# Fitting a nanobody to an IrrE-like domain

How can a binder satisfy acidic groups, histidines and hydrophobic side chains within one site? Covering a nonpolar surface is usually favorable, but burying a polar group costs it its water. The IrrE N-terminal-like domain-containing protein from Bifidobacterium poses this problem. All structures here are computed models, and all outcomes are predictions drawn from them, not measurements.

Target: MIDIESLAWTWARVVTLPMEVGIQGAFDRDTSTIFLADDLSDVQRSCVLAHEISHAKHRDHGCYGHGSPMERRADMDAARLLINPFEYAAAEVVCDNAIWLARELNVMPYIVHAYREWLYEHPEKANNLCRFDYF

Starting nanobody: QVQLVESGGALVQPGGSLRLSCAASGFTVSDYFMRWYRQAPGKEREWVAYITSKSGITSYEDSVKGRFTISRDDARNTVYLQMNSLKPEDTAVYYCAKISIGRSSFSPASWGQGTQVTVSS

This is the structural model for those sequences.
Amino acid sequence: MIDIESLAWTWARVVTLPMEVGIQGAFDRDTSTIFLADDLSDVQRSCVLAHEISHAKHRDHGCYGHGSPMERRADMDAARLLINPFEYAAAEVVCDNAIWLARELNVMPYIVHAYREWLYEHPEKANNLCRFDYF
Amino acid sequence: QVQLVESGGALVQPGGSLRLSCAASGFTVSDYFMRWYRQAPGKEREWVAYITSKSGITSYEDSVKGRFTISRDDARNTVYLQMNSLKPEDTAVYYCAKISIGRSSFSPASWGQGTQVTVSS
């Protein structure tokens, strides 16, 4: 099991505090700080931390609203950090429903969607995850 | 309309003290992260201190820890920077900024005009 809390501290300081409704976390490049809402479930916190670690690692800055690529990368980076590919492949054999997979893998559903998007863009990785290609 | 007006900058001797003020209008300072930045001639603007919304957690850049104190007066809608033991290296234009922090996005910071602090013999 990855220790997401310890990993986050290698890239940024982590400060937990009350935040506005709808805001779960943010990375502040100027101070090298990840701010987290204090009302997250353990699973939510792990996913938000993994997402913000991507921003910290890349030193992202500014308004991301127009920078959808940075948000998309952050979700994919979080998915690759939190999801073990062999556990994913095994779970998907049982059931390929994203909500079910999220519960089985102990992540939020958007992390499963980001992981699938990453696999779709890297078909060689998808083939290595327990698929027999047709002849 | 959001406005930030810094004041209190002056010429002081090394070892002196100043208190900067940032009067805000158009928003409530306690609802936002508020931050002081400074910009020395020929250098990029750098953060100095911040105070978080509501809970009022403060943090300082290493070179000013123990000498500078950020505070907030909610009744006056004003943020302060108390600067003690001033050094020539503290010479800069000081800016107050409103910070909006989202999950993965910031609103652009609103800035004041700045106030000049000069520390020289």

Numbering is sequential along each chain, not by an antibody scheme. Residues are the binder's unless marked as the target's. Each mutant is built on and compared with the reference, the best design so far.

## CDR2 and CDR3

Problem: Y50 lies against target T31 and F35, S55 grazes target L17 and P18, and S105 grazes target G62 and Y64. What do Y50A, S55R and S105E do?

Solution: The mutant scores below the starting design. R55 and E105 hydrogen-bond to the backbone of target T16 and G62, respectively, but A50 scarcely reaches the target, and R103 loses its salt bridge to target D75. These losses probably outweigh the gains.

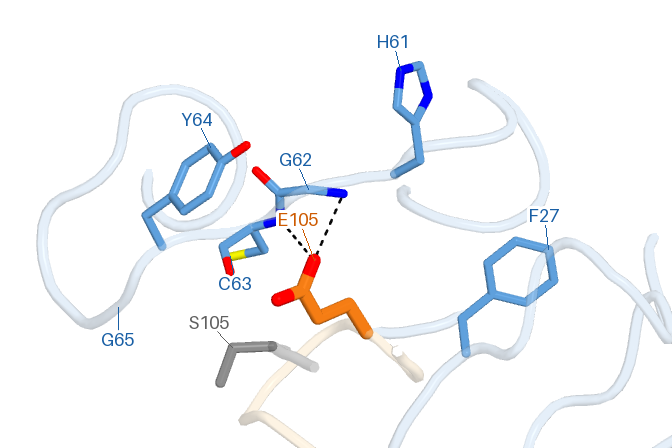
S105E near target G62 and Y64, with the old side chain gray, the new one orange and target residues blue. Only one of the repeated predictions is pictured each time, with dashes for its possible hydrogen bonds; only those that persist from model to model count as bonds in the text.

Problem: G102 skims target I23, G25 and A26, while F106 rests on target F27 and D28. How do G102T and F106L fare?

Solution: Predicted to bind more tightly, this mutant becomes the reference. T102 makes no lasting contact, but L106 meets target A26, D28 and F35, and the backbones of S104 and L106 hydrogen-bond to that of target F27. This strand-like pairing may explain the gain, which comes although R103 loses its salt bridge.

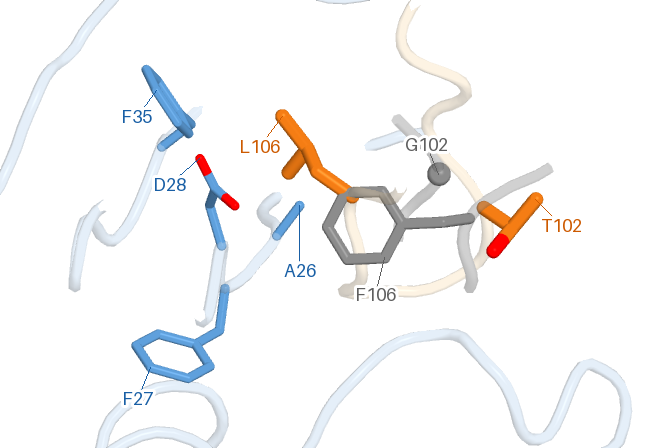
F106L and G102T near target A26, F27, D28 and F35, with the old binder overlaid on the new pose.

Problem: I99 has no stable target contact, and S105 hydrogen-bonds to the backbone of target G62. What follows from I99L and S105L?

Solution: The mutant is superior by the score, and both substitutions are kept. L99 stays uninvolved, while L105 nestles among target F27, H55, D60, H61, G62 and M70. Filling this pocket with a nonpolar side chain is probably worth more than the serine's hydrogen bond.

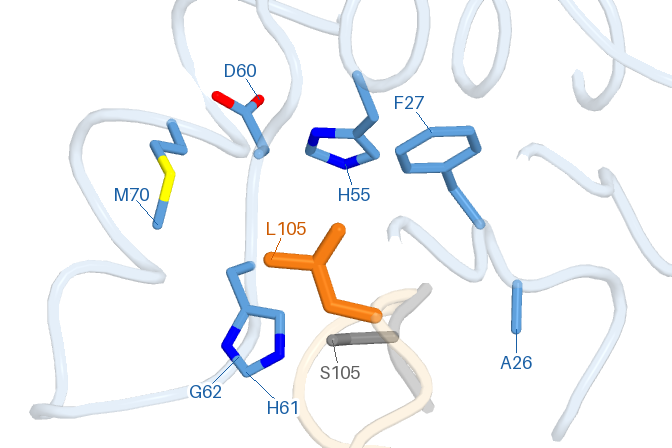
S105L near target F27, H55 and M70.

## Around target F27, D28 and D30

Problem: R35 forms salt bridges with target D28 and D30, and P108 brushes target D30 and H61. What happens with R35E and P108S?

Solution: The mutant scores far below the reference, and no reliable complex emerges. Repulsion between glutamate and the target's aspartates is the likely cause, though losing proline may also loosen CDR3.

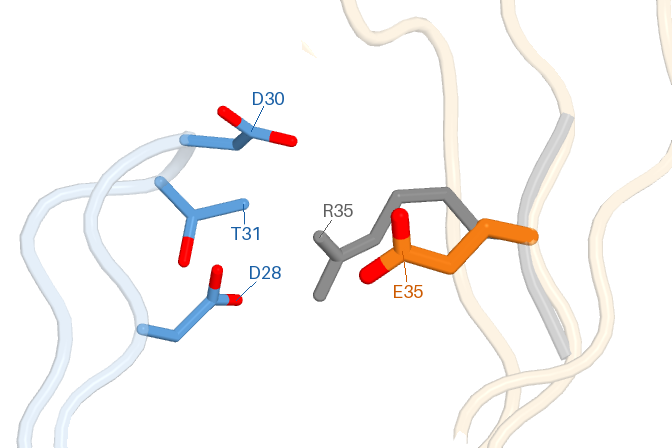
R35E near target D28 and D30, overlaid on the reference pose.

Problem: I101 contacts target I23 and A26, L106 contacts target D28 and F35, and S107 skims target H61 to C63. What about I101G, L106F and S107Q?

Solution: A much weaker binder is expected. F106 adds contacts with target M19 and A26, and Q107 bonds to the backbone of target G62, but G101 hardly touches the target and S104 loses its hydrogen bond to target E52. Glycine may leave the loop poorly anchored.

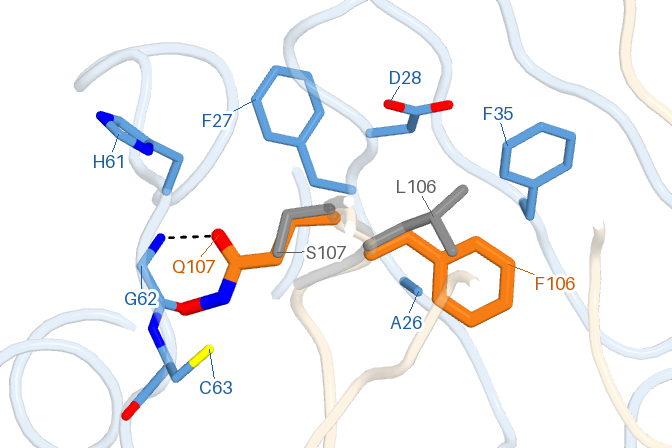
L106F and S107Q near target A26, F35 and G62.

Problem: S59 has no steady partner, I101 rests on target I23 and A26, and L105 fills its pocket. How do S59T, I101P and L105Y compare?

Solution: This mutant is far inferior by the score. T59 grazes target R13, P101 meets target E20 and I23, and Y105 misses target F27 and M70. Tyrosine seems to fit poorly, and new salt bridges from R103 to target E71 and D75 do not compensate.

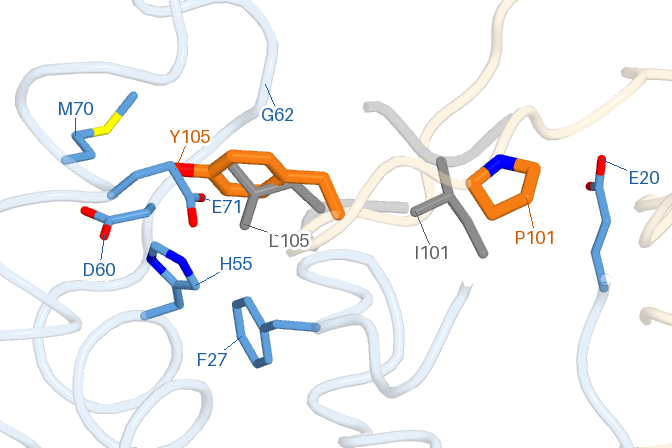
L105Y and I101P near target E20, H55 and D60.

Problem: I101 and L105 sit as before, and L106 covers target D28 and F35. What comes of I101L, L105T and L106T?

Solution: Predicted binding is much weaker. T106 preserves the leucine's contacts, but L101 shifts to target M19, and T105 reaches only target H55 and G62. Threonine is probably too short for the pocket.

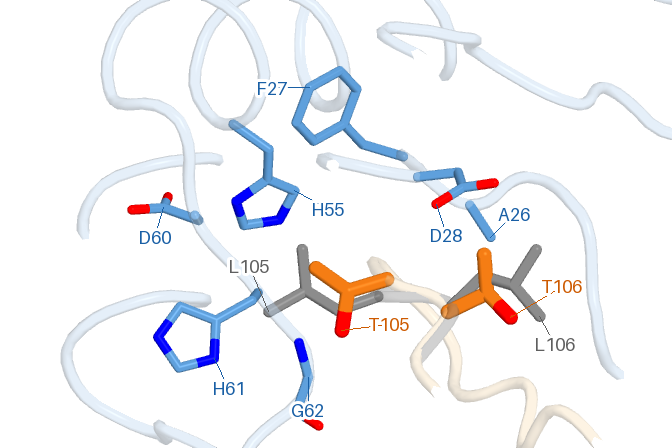
L105T and L106T near target F27, D28 and H55.

Problem: F33 touches target F35, R103 lies along target G67 and E71, and L106 pairs with the backbone of target F27. What do F33A, R103Y and L106W bring?

Solution: The mutant scores far below the reference. With no dependable pose, the cause is uncertain: tryptophan may crowd the backbone pairing, while alanine removes an aromatic contact.

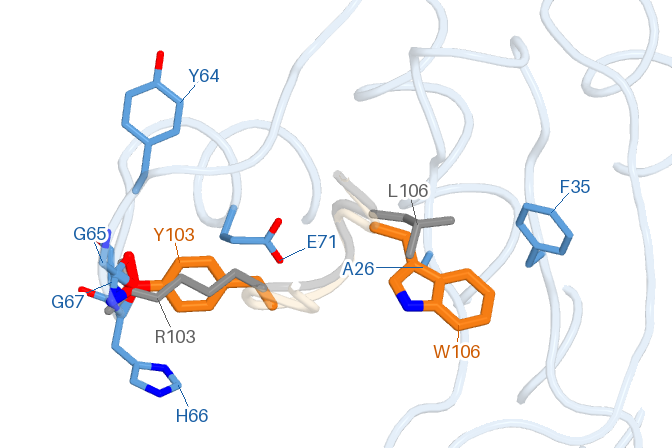
L106W and R103Y near target A26, F35, G67 and E71.

## Along the target's D60 to E71 stretch

Problem: D31 grazes target E20, R103 contacts target G67 and E71, and S107 skims target H61 to C63. How do D31N, R103G and S107D perform?

Solution: The mutant scores above the reference and replaces it. N31 and G103 make only glancing contacts, D107 meets target H61 and bonds to the backbone of target G62, and the S104 backbone gains a hydrogen bond to target E71. Glycine may let the loop settle, but its effect is not isolated.

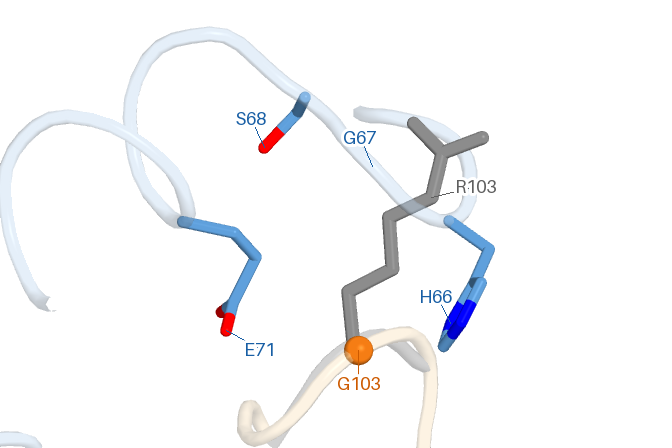
R103G near target H66, G67 and E71.

Problem: N31 brushes target E20, S55 rests on target P18, and L105 occupies the pocket beside target F27 and M70. What results from N31K, S55Y and L105E?

Solution: The mutant is predicted to bind far more weakly. K31 and Y55 find no new partners. E105 hydrogen-bonds to target H55 and G62 but sits near the carboxylates of target D60 and E71, which probably repel it. R35 also loses its bridge to target D30.

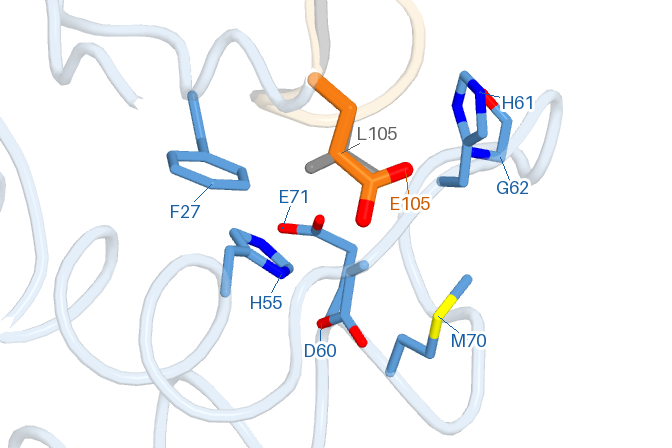
L105E near target H55, D60 and E71.

Problem: D107 engages target H61 and G62, while P108 just reaches target D30. Where do D107Q and P108V leave the design?

Solution: It scores about level with the reference, which stays. Q107 lies against the same target residues and V108 has no lasting contact, suggesting that neither aspartate nor proline is essential.

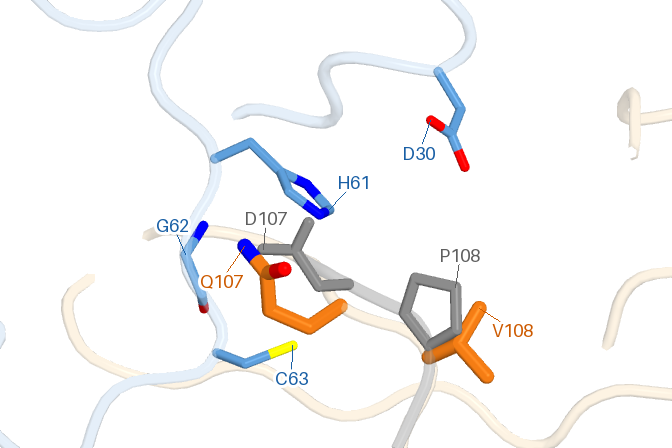
D107Q and P108V near target D30, H61 and G62.

Problem: F33 contacts target F35, I101 contacts target I23 and A26, and D107 bonds to target G62. What is the effect of F33M, I101L and D107L?

Solution: A weaker binder is expected. M33 still meets target F35, but L101 loses target A26, L107 cannot form the hydrogen bond, and R35 loses its bridge to target D30. Small losses may be adding up.

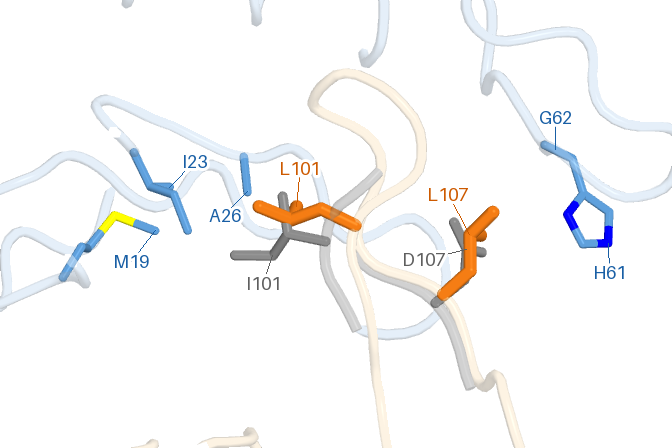
I101L and D107L near target I23, A26, H61 and G62.

## Beside target H51, E52 and H55

Problem: S104 hydrogen-bonds to target H51, E52, H55 and E71, and D107 to target G62. What do S104Y and D107T change?

Solution: Predicted binding is about the same, and neither is kept. T107 rests on target H61 and G62. Y104 retains the backbone pairing, bonds to target Q24 and lies against target G25, H51, E52 and E71. Ring packing apparently offsets the lost polar bonds.

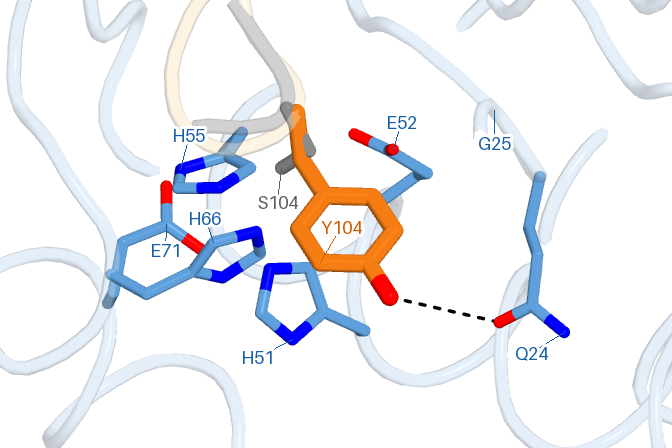
S104Y near target Q24, H51, E52 and E71.

Problem: N31 skims target E20, and S104 holds the same polar network. What if N31R accompanies S104Y?

Solution: The mutant roughly ties with the reference, which is retained. R31 remains peripheral, and Y104 sits much as before, also reaching target V48. This supports the idea that position 104 accepts either serine or tyrosine.

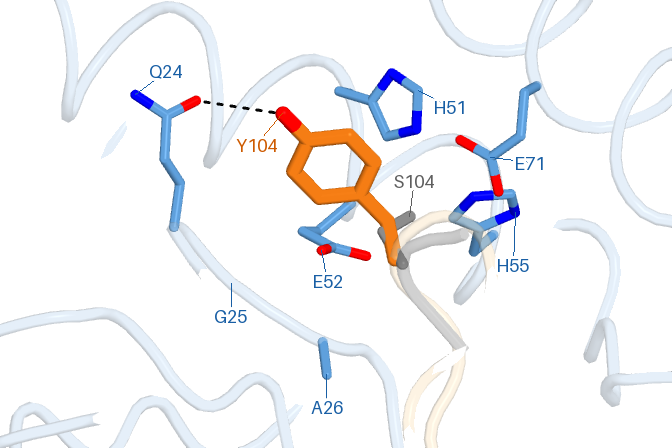
S104Y near target Q24, G25, H51 and H55.

## CDR1 and the target's strands

Problem: F33 and Y50 contact target F35, Y50 also engages target R13 and T31, and G103 grazes target H66 and E71. How do F33Y, Y50D and G103H fare?

Solution: The mutant is far inferior by the score. Y33 bonds to the backbone of target P18 and H103 meets target G65, H66 and E71, but D50 loses contact and S104 gives up its bond to target H51. As with Y50A, removing the ring is a plausible cause.

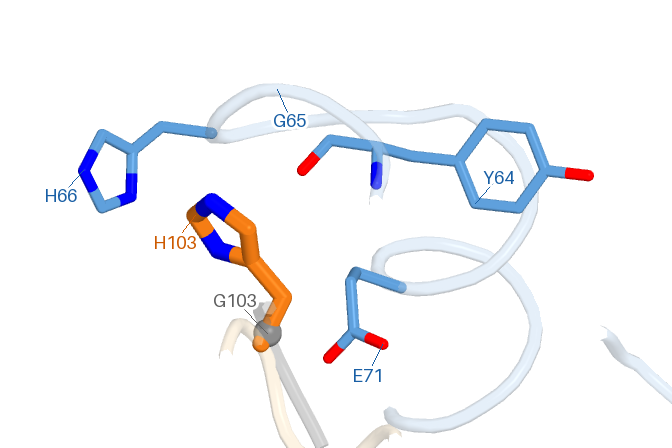
G103H near target G65, H66 and E71.

Problem: R35 bridges target D28 and D30, G103 skims target H66 and E71, and L106 covers target D28 and F35. What follows from R35K, G103E and L106A?

Solution: The mutant scores below the reference. K35 bridges only target D28, A106 loses target F35, and E103 bonds to the backbone of target S68 but approaches the like charge of target E71. Each could contribute.

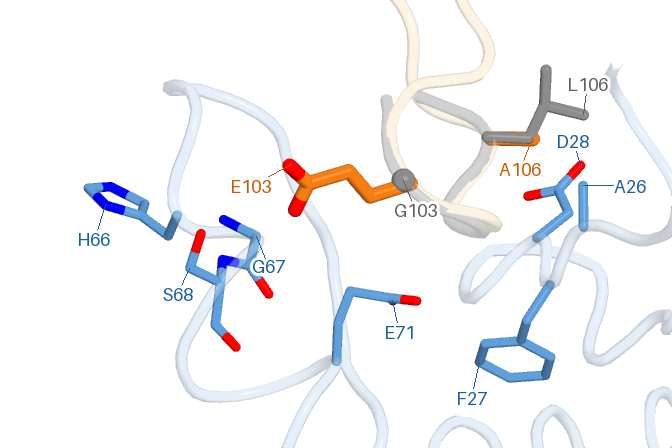
L106A and G103E near target F27, D28, S68 and E71.

Problem: F33 leans on target F35, and L105 reaches target F27 and M70. What happens with F33D and L105Y?

Solution: Much weaker binding is predicted, with no trustworthy pose to explain it. An acid beside a hydrophobic patch and a bulky ring in the pocket are both suspects.

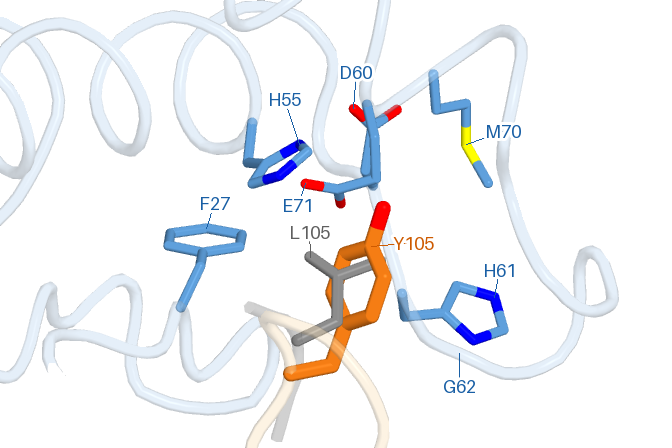
L105Y near target F27, H55 and M70.

Problem: R35 pairs with target D28 and D30, and S104 bonds to target H51, E52, H55 and E71. What about R35N and S104I?

Solution: The mutant scores far below the reference and cannot be placed reliably. Asparagine lacks the positive charge and isoleucine lacks the hydroxyl, so either loss could be responsible.

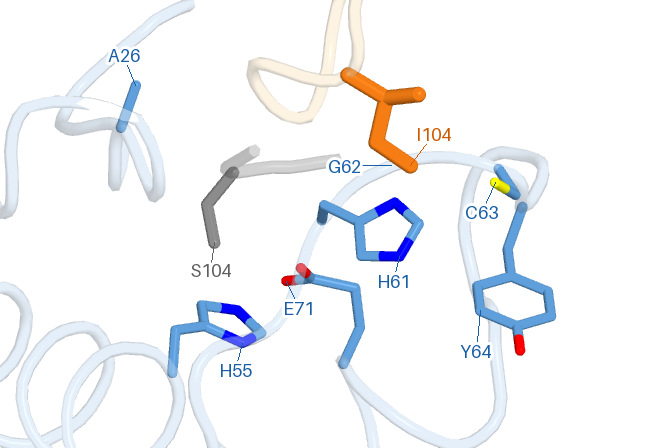
S104I near target H55 and E71, overlaid on the reference pose.

## The whole interface

The best design carries D31N, I99L, G102T, R103G, S105L, F106L and S107D. It is predicted to bind far more tightly than the start, with a confidently modelled interface.

Its sequence: QVQLVESGGALVQPGGSLRLSCAASGFTVSNYFMRWYRQAPGKEREWVAYITSKSGITSYEDSVKGRFTISRDDARNTVYLQMNSLKPEDTAVYYCAKLSITGSLLDPASWGQGTQVTVSS

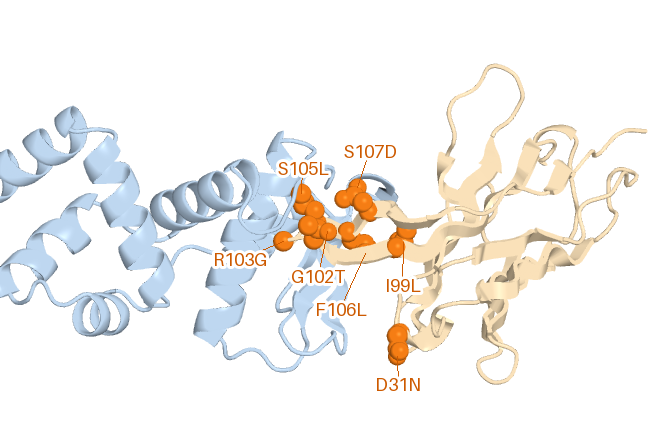
The final complex, with the target pale blue, the binder pale orange and side chains that differ from the start as orange spheres.

Every mutant combines substitutions, so individual preferences are inferences. The predictions favor a CDR3 whose backbone at positions 104 and 106 pairs with target F27. Around that pairing, they favor leucine at 105 in the pocket, leucine at 106 against target F35, and isoleucine at 101 on target I23 and A26. Elsewhere, they favor arginine at 35 facing target D28 and D30, and aromatic rings at 33 and 50 against target F35.

Position 104 accepts serine or tyrosine, 107 accepts aspartate, glutamine or threonine, and glycine suffices at 103. The predictions argue against acids at 33, 35, 50 or 105, against tyrosine or threonine in the leucine pocket, and against trading these central contacts for extra hydrogen bonds at the rim.